# Nanobody substitutions against a GIN domain-containing protein

The target was a GIN domain-containing protein from Acinetobacter junii.

Target sequence: GYYLSMILFCMLAAGNINLSGRIKNVDAKLSGTGTINLKNLICDIATLKLSGVGTIKSHVIESVTAKVSGVGDIKIYGNPIERNVSKSGLGKIKFK

Starting nanobody, numbered sequentially along the chain: QVQLVESGGGLVQAGGSLRLSCTASGRTSSTKYSAWFRQAPGKEREFLATVAHSDDRTYYMDSVKGRFTISRDKGKNTVYLQMDSLKPEDTAVYYCTAIESYDDVYPYWGQGTQVTVSS

Co-folded model of the target and the binder:
């Protein structure tokens, strides 16, 4: 049998993204303004980078790497076991 | 409502300096952050720098850190971007924004001011 390894690469310059489902990997970058809402998209591993103004929400169950270097929040659901976070901007990385 | 007007753009040679201004009017008391963005033709809007109104904390993206300085004049409701050591890559339309809340993002934008850096 095969396991299909799926990666969502999400870059937002303006507006809002809202996605749902189940996937292995998420790579999300907010470099403009708006909201990347992946709360209902359950993933195993996520890399989340907020370098603009807004909010990233993600549901991550194993491992998350998150960086805020802009203005706003990264909100992480799913209580992931491995957490690699850094903050150099004006905002917070919050585990829900 | 908040109205924002950017000014101070122009043509400058590489290595030169410009000071951009962003003057706010209307209901400015709810603004928590001011920020500068830029957009080059065919590219996405890029965040550059921000200042928090509560304590004047600043943050700069690496591409402009050490060259650009954001500051405020509270008495004039004006935010500045001092740009030094300009490079042709800094050519863009520069926008200021006023941010009241980033959970429900309703930033106010100006119309922008053009900066052109010649080699």
């Amino acid at each position: 049998g095969y396991y299909l390894s799926m990666i969502l690469f999400c870059m937002l310059a303006a507006g809002n993204i809202n996605l749902s489902g189940r996937i292995k990997n998420v790579d999300a970058k907010l470099s403009g303004t708006g909201t990347i809402n992946l709360k209902n998209l359950i993933c195993d591993i996520a890399t989340l980078k907020l370098s603009g103004v807004g909010t990233i929400k993600s549901h991550v169950i194993e491992s998350v790497t998150a960086k805020v270097s802009g203005v706003g929040d990264i909100k992480i659901y799913g209580n992931p076991i491995e957490r690699n976070v850094s903050k150099s901007g004006l905002g917070k990385i919050k585990f829900k | 409502q908040v109205q924002l007007v950017e000014s101070g753009g122009g043509l400058v040679q590489a290595g030169g300096s410009l000071r951009l201004s962003c003057t706010a009017s209307g209901r400015t008391s709810s603004t928590k952050y001011s920020a500068w963005f830029r957009q080059a033709p065919g590219k996405e809007r890029e965040f550059l720098a921000t200042v928090a109104h509560s304590d004047d904390r600043t943050y700069y993206m690496d591409s402009v850190k050490g060259r650009f300085t954001i500051s405020r004049d509270k008495g004039k409701n004006t935010v500045y971007l001092q740009m030094d050591s300009l490079k042709p890559e800094d050519t863009a339309v520069y926008y200021c924004t006023a941010i009241e809340s980033y959970d429900d993002v309703y930033p106010y934008w100006g119309q922008g001011t053009q900066v052109t850096v010649s080699s």

All structures and binding effects below were predicted by computation, and none was measured.

## Round 1: Y59L, Y102F, P107L

The first substitutions were Y59L, Y102F and P107L, and predicted binding improved. In CDR2, Y59 had hydrogen-bonded to the backbone of target S69, whereas leucine lay against G70, G89 and L90 in the target's loops. Glycine leaves the backbone exposed, which can give a nonpolar side chain a surface to rest on.

In CDR3, F102 kept its backbone hydrogen bond to target T55 and exchanged contact with target D73 for V53. L107 only grazed that valine. No substitution could be credited alone, and all three entered the parent sequence.

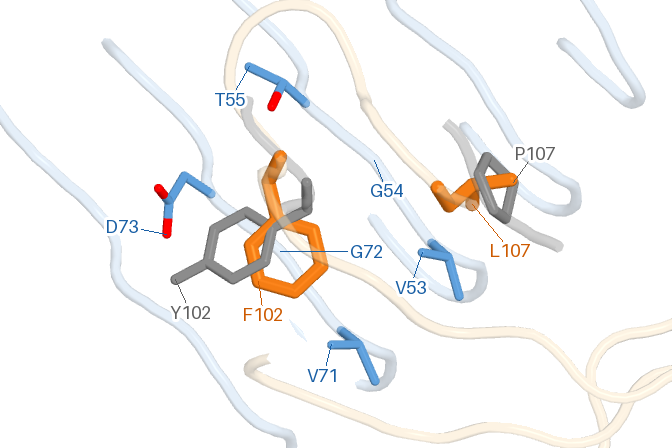
Y102F and P107L near target V53, T55, V71 and D73, with old side chains gray, new ones orange and target residues blue. Throughout, dashed lines are the polar contacts of just the one model drawn; the text follows the consensus of the predictions, so the two can differ.

## Round 2: Y33Q, R57L

For Y33Q with R57L, the prediction was much weaker binding than the parent sequence. Y33 in CDR1 had covered target V71 and L90, and R57 in CDR2 had leaned on the same leucine. The variant could not be placed reliably, so lost aromatic coverage was only a possible explanation. Both substitutions were dropped.

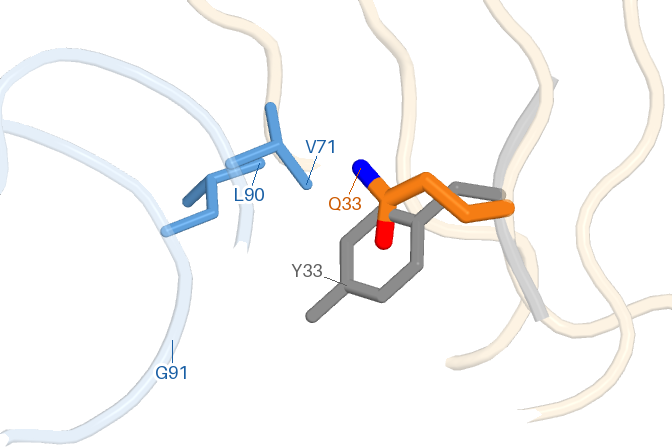
Y33Q overlaid on the parent pose, beside target V71, L90 and G91.

## Round 3: F102M, D103V

With F102M and D103V, modeled binding weakened. Methionine preserved the backbone bond to target T55 but no longer reached target V53. Valine at CDR3 position 103 could not replace the aspartate's salt bridge to target K75. Either loss could have mattered, and the parent sequence stayed unchanged.

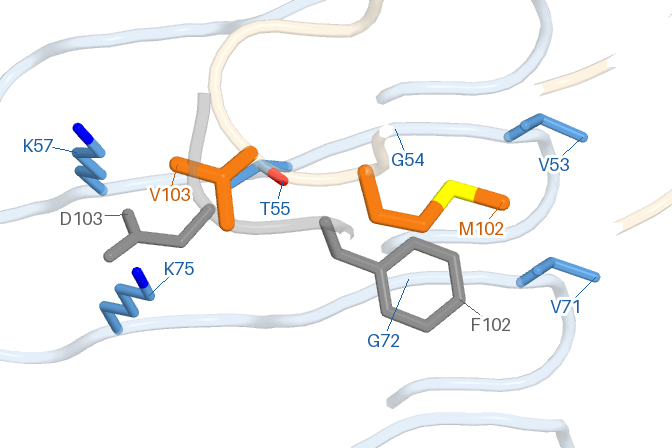
F102M and D103V near target V53, T55, V71 and K75.

## Round 4: T50S, R57Y

After T50S and R57Y, the nanobody was expected to bind more loosely. Lacking threonine's methyl group, S50 in CDR2 only brushed target V71. Y57 still met target L90 and removed a positive charge near target K87, but binder L59 lost its contact with that leucine. Poorer packing may have outweighed any electrostatic relief, and the pair was not kept.

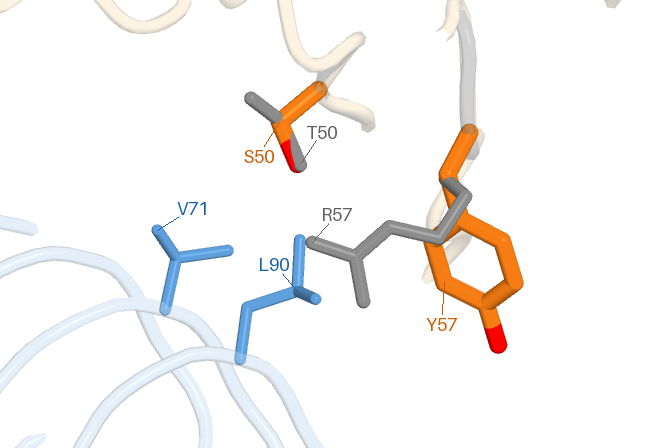
R57Y and T50S beside target V71 and L90, with the old binder overlaid on the new pose.

## Round 5: T58F, L59D, F102Y, V105M

The modeled complex suggested that T58F, L59D, F102Y and V105M together tightened binding. D59 traded leucine's nonpolar contacts for hydrogen bonds to target S88 and the G70 backbone. The longer M105 in CDR3 spread across target T33, G34 and V53, while Y102 reached target D73 and F58 skimmed target L90.

The salt bridge from binder D103 to target K75 disappeared, so the gains apparently covered that cost. All four substitutions were carried forward.

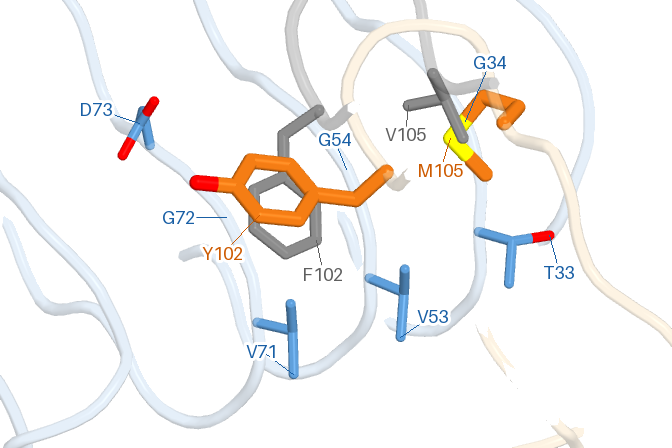
F102Y and V105M among target T33, G34, V53, V71 and D73.

## Round 6: T50S, D59L

Next came T50S and D59L, which improved computed binding. L59 gave up the aspartate's hydrogen bonds and returned to target G70, G89 and L90, while S50 made only marginal contact. The pose shifted, moving framework F47 onto target V53 and V71.

Both substitutions joined the parent sequence. Since T50S had earlier been in a losing pair, and D59 in a winning set, their value probably depended on the surrounding residues and pose.

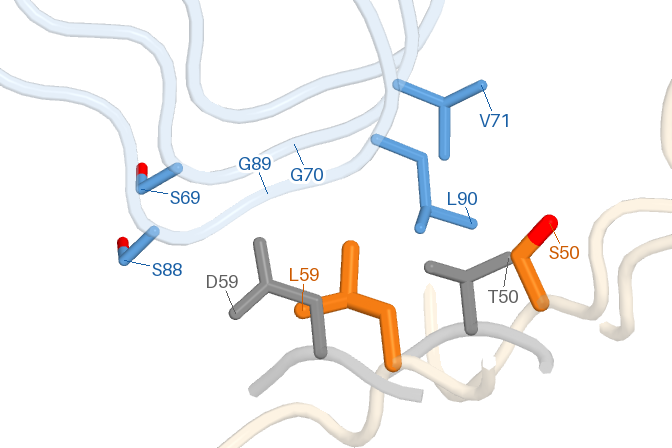
D59L and T50S near target G70, V71, S88, G89 and L90.

## Round 7: Y102V, L107D

The call on Y102V with L107D was a large drop in predicted binding. L107 had by then settled against target T33 and V53, whereas aspartate hardly reached the threonine and left the valine. A carboxylate probably suited this largely nonpolar spot poorly.

V102 made a backbone hydrogen bond to target T55, but neighboring D103 lost interactions it had acquired in the parent: a salt bridge to target K57 and a backbone bond to target K75. The variant was discarded.

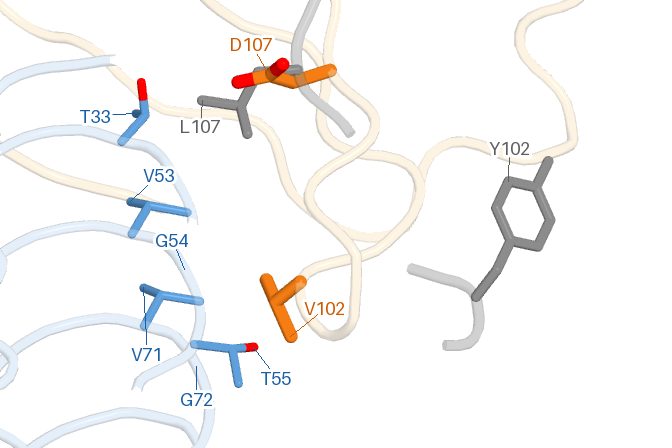
Y102V and L107D near target T33, V53, T55 and G72, with the old binder overlaid on the new pose.

## Round 8: F58T, M105P

With F58T and M105P, predicted binding fell sharply. F58 had no persistent target contact, while M105 now lay over target G54 and G72. Proline could have removed that coverage and constrained the CDR3 backbone, although no dependable pose was available to show it. The parent sequence was retained.

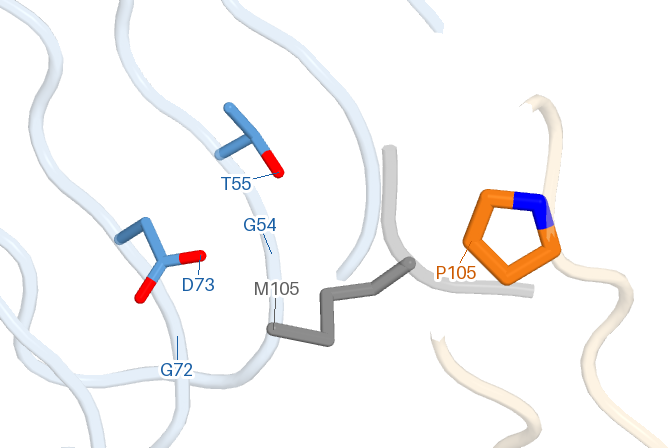
M105P overlaid on the parent pose, near target G54, T55, G72 and D73.

## Round 9: Y33A, R57L

After Y33A and R57L, the binder was predicted to hold far more loosely. No convincing complex emerged, but alanine would hardly span target V71 and L90 as tyrosine had. Because both Y33 replacements came with R57L, the two positions' effects could not be separated. Neither substitution was kept.

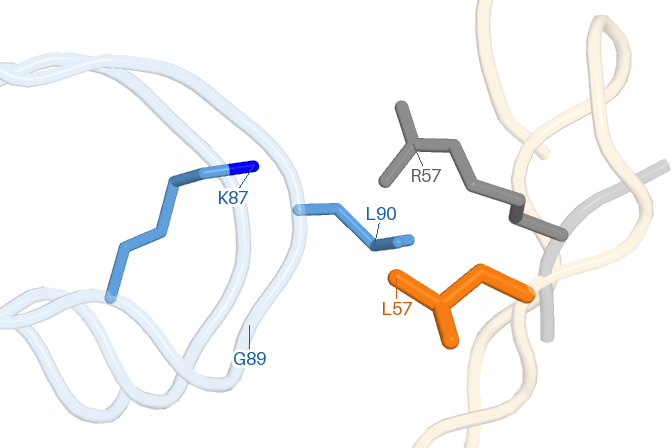
R57L beside target K87, G89 and L90.

## Round 10: S50R, D103I

Modeling suggested that S50R and D103I greatly loosened binding. In the parent, D103 formed salt bridges with target K57 and K75, which isoleucine could not do. Arginine at binder position 50 also introduced bulk and charge where serine had sat near target V71 and L90. Both were plausible causes, but the pose was unresolved. The pair was rejected.

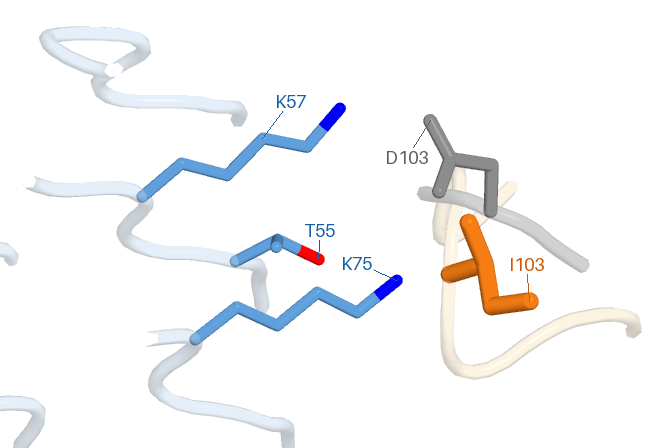
D103I overlaid on the parent pose, beside target T55, K57 and K75.

## Round 11: S50R, D103Q

This round paired S50R with D103Q, and computed binding was again far worse, with no trustworthy pose. Glutamine offered hydrogen bonding but no negative charge for the target's lysines. Either polarity alone was insufficient or the shared S50R was damaging enough by itself. The parent sequence stood.

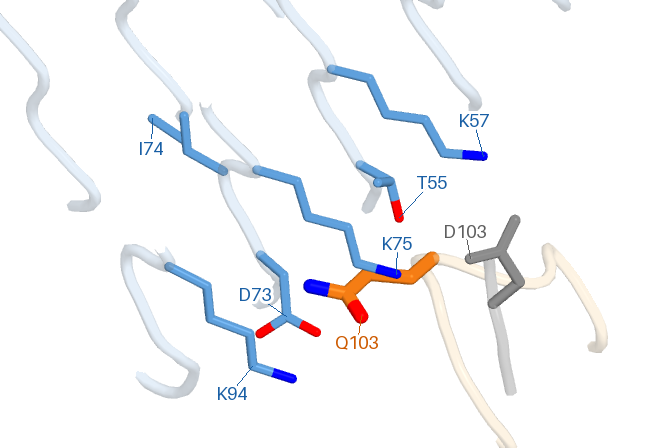
D103Q overlaid on the parent pose, near target K57, D73, K75 and K94.

## Round 12: S50G, A52I

For S50G with A52I, the computed verdict was much weaker binding. The larger I52 in CDR2 did press against target L90, but the binder shifted, separating its Y33 from target V71 and its F47 from target V53. New framework contacts elsewhere apparently did not compensate for uncovering these valines, and the pair was dropped.

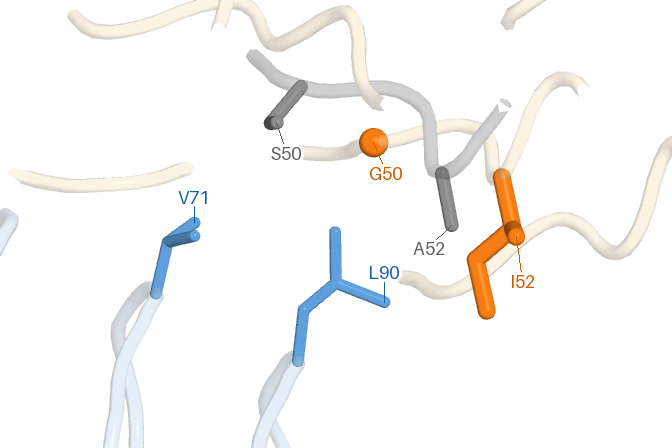
S50G and A52I beside target V71 and L90.

## Round 13: S101R, Y102G

With S101R and Y102G, predicted binding improved. In CDR3, S101 had scarcely reached target D73, while the longer, positive arginine formed a salt bridge with it, despite lying near target K92 and K94.

Y102 had been making only glancing contact with target K75, as glycine also did, so its ring was probably dispensable in this pose. Glycine's flexibility may also have helped position the arginine. Both entered the parent sequence.

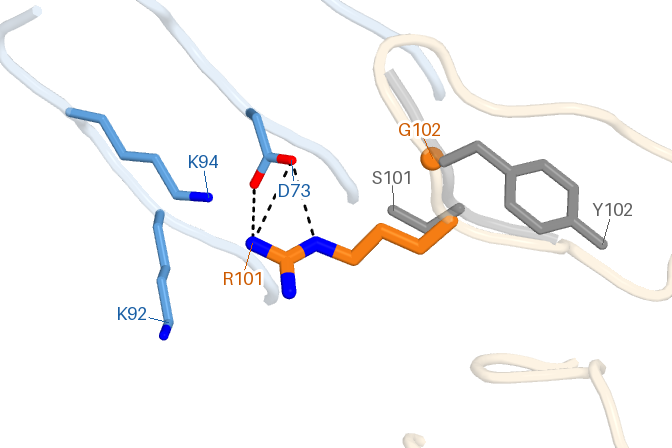
S101R and Y102G near target D73, K92 and K94.

## Round 14: V51L, R57W, D104Y

After V51L, R57W and D104Y, expected binding was far weaker. D104 in CDR3 had rested on target T35 and formed a salt bridge with target K57, an interaction unavailable to tyrosine. The CDR2 substitutions might also have crowded target L90, though the variant's placement was too uncertain to tell. None was retained.

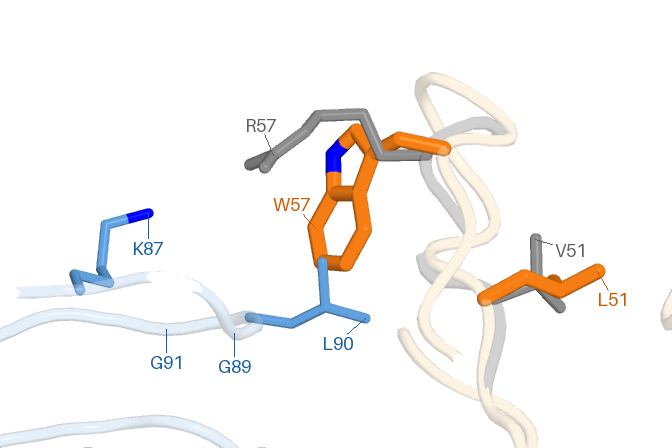
R57W and V51L overlaid on the parent pose, near target K87, G89 and L90.

## Round 15: I99D, G102R, D104S

The model indicated that I99D, G102R and D104S loosened binding severely. With no reliable pose, only the parent offered clues. I99D put a charge where CDR3 had covered target V53, G102R added positive charge near target K75, and D104S removed an acidic partner of target K57. The set was discarded.

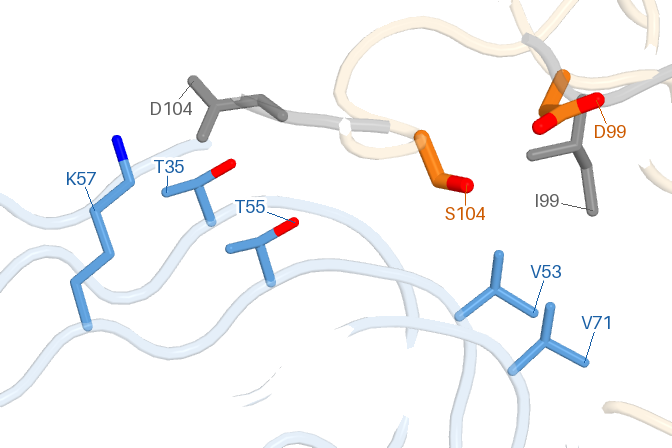
D104S and I99D overlaid on the parent pose, near target T35, V53 and K57.

## Round 16: L59H, R101W, G102H, M105S

Here the substitutions were L59H, R101W, G102H and M105S, and predicted binding worsened greatly. They removed the charge that paired with target D73, replaced a flexible glycine, and made binder positions 59 and 105 more polar where they had covered target glycines. No clear pose emerged to single out a cause, and the parent sequence remained.

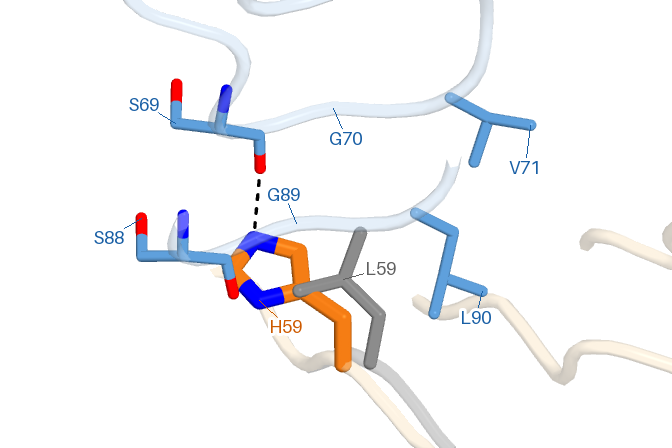
L59H near target S69, G70, S88, G89 and L90.

## What the predictions favored

The best design came from round 13 and was predicted to bind far better than the start, with a confidently modeled interface. It carried T50S, T58F, Y59L, S101R, Y102G, V105M and P107L.

Final sequence: QVQLVESGGGLVQAGGSLRLSCTASGRTSSTKYSAWFRQAPGKEREFLASVAHSDDRFLYMDSVKGRFTISRDKGKNTVYLQMDSLKPEDTAVYYCTAIERGDDMYLYWGQGTQVTVSS

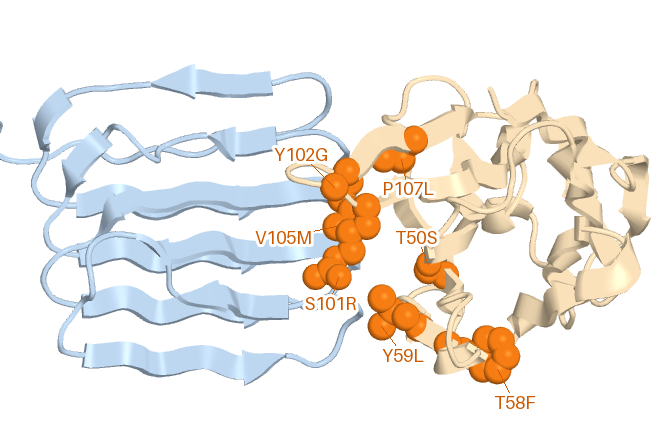
The whole final complex, with the target pale blue, the binder pale orange and side chains that differ from the start as orange spheres.

The predictions favored aromatic or aliphatic cover for target V53, V71 and L90, supplied by binder Y33, F37, F47, L59, I99 and L107. Binder M105 extended this over target G54 and G72, and W109 rested on target T33. Beside that patch, they favored complementary CDR3 charges: arginine at 101 for target D73, and aspartates at 103 and 104 for the target's K57/K75 pair.

Binder positions 59 and 102 accepted different side chains depending on context. Since substitutions always came in groups, the things to avoid were inferences: acids at binder 99 or 107, extra bulk at 50 to 52, proline or serine at 105, replacing Y33 or R57, and neutralizing D103 or D104.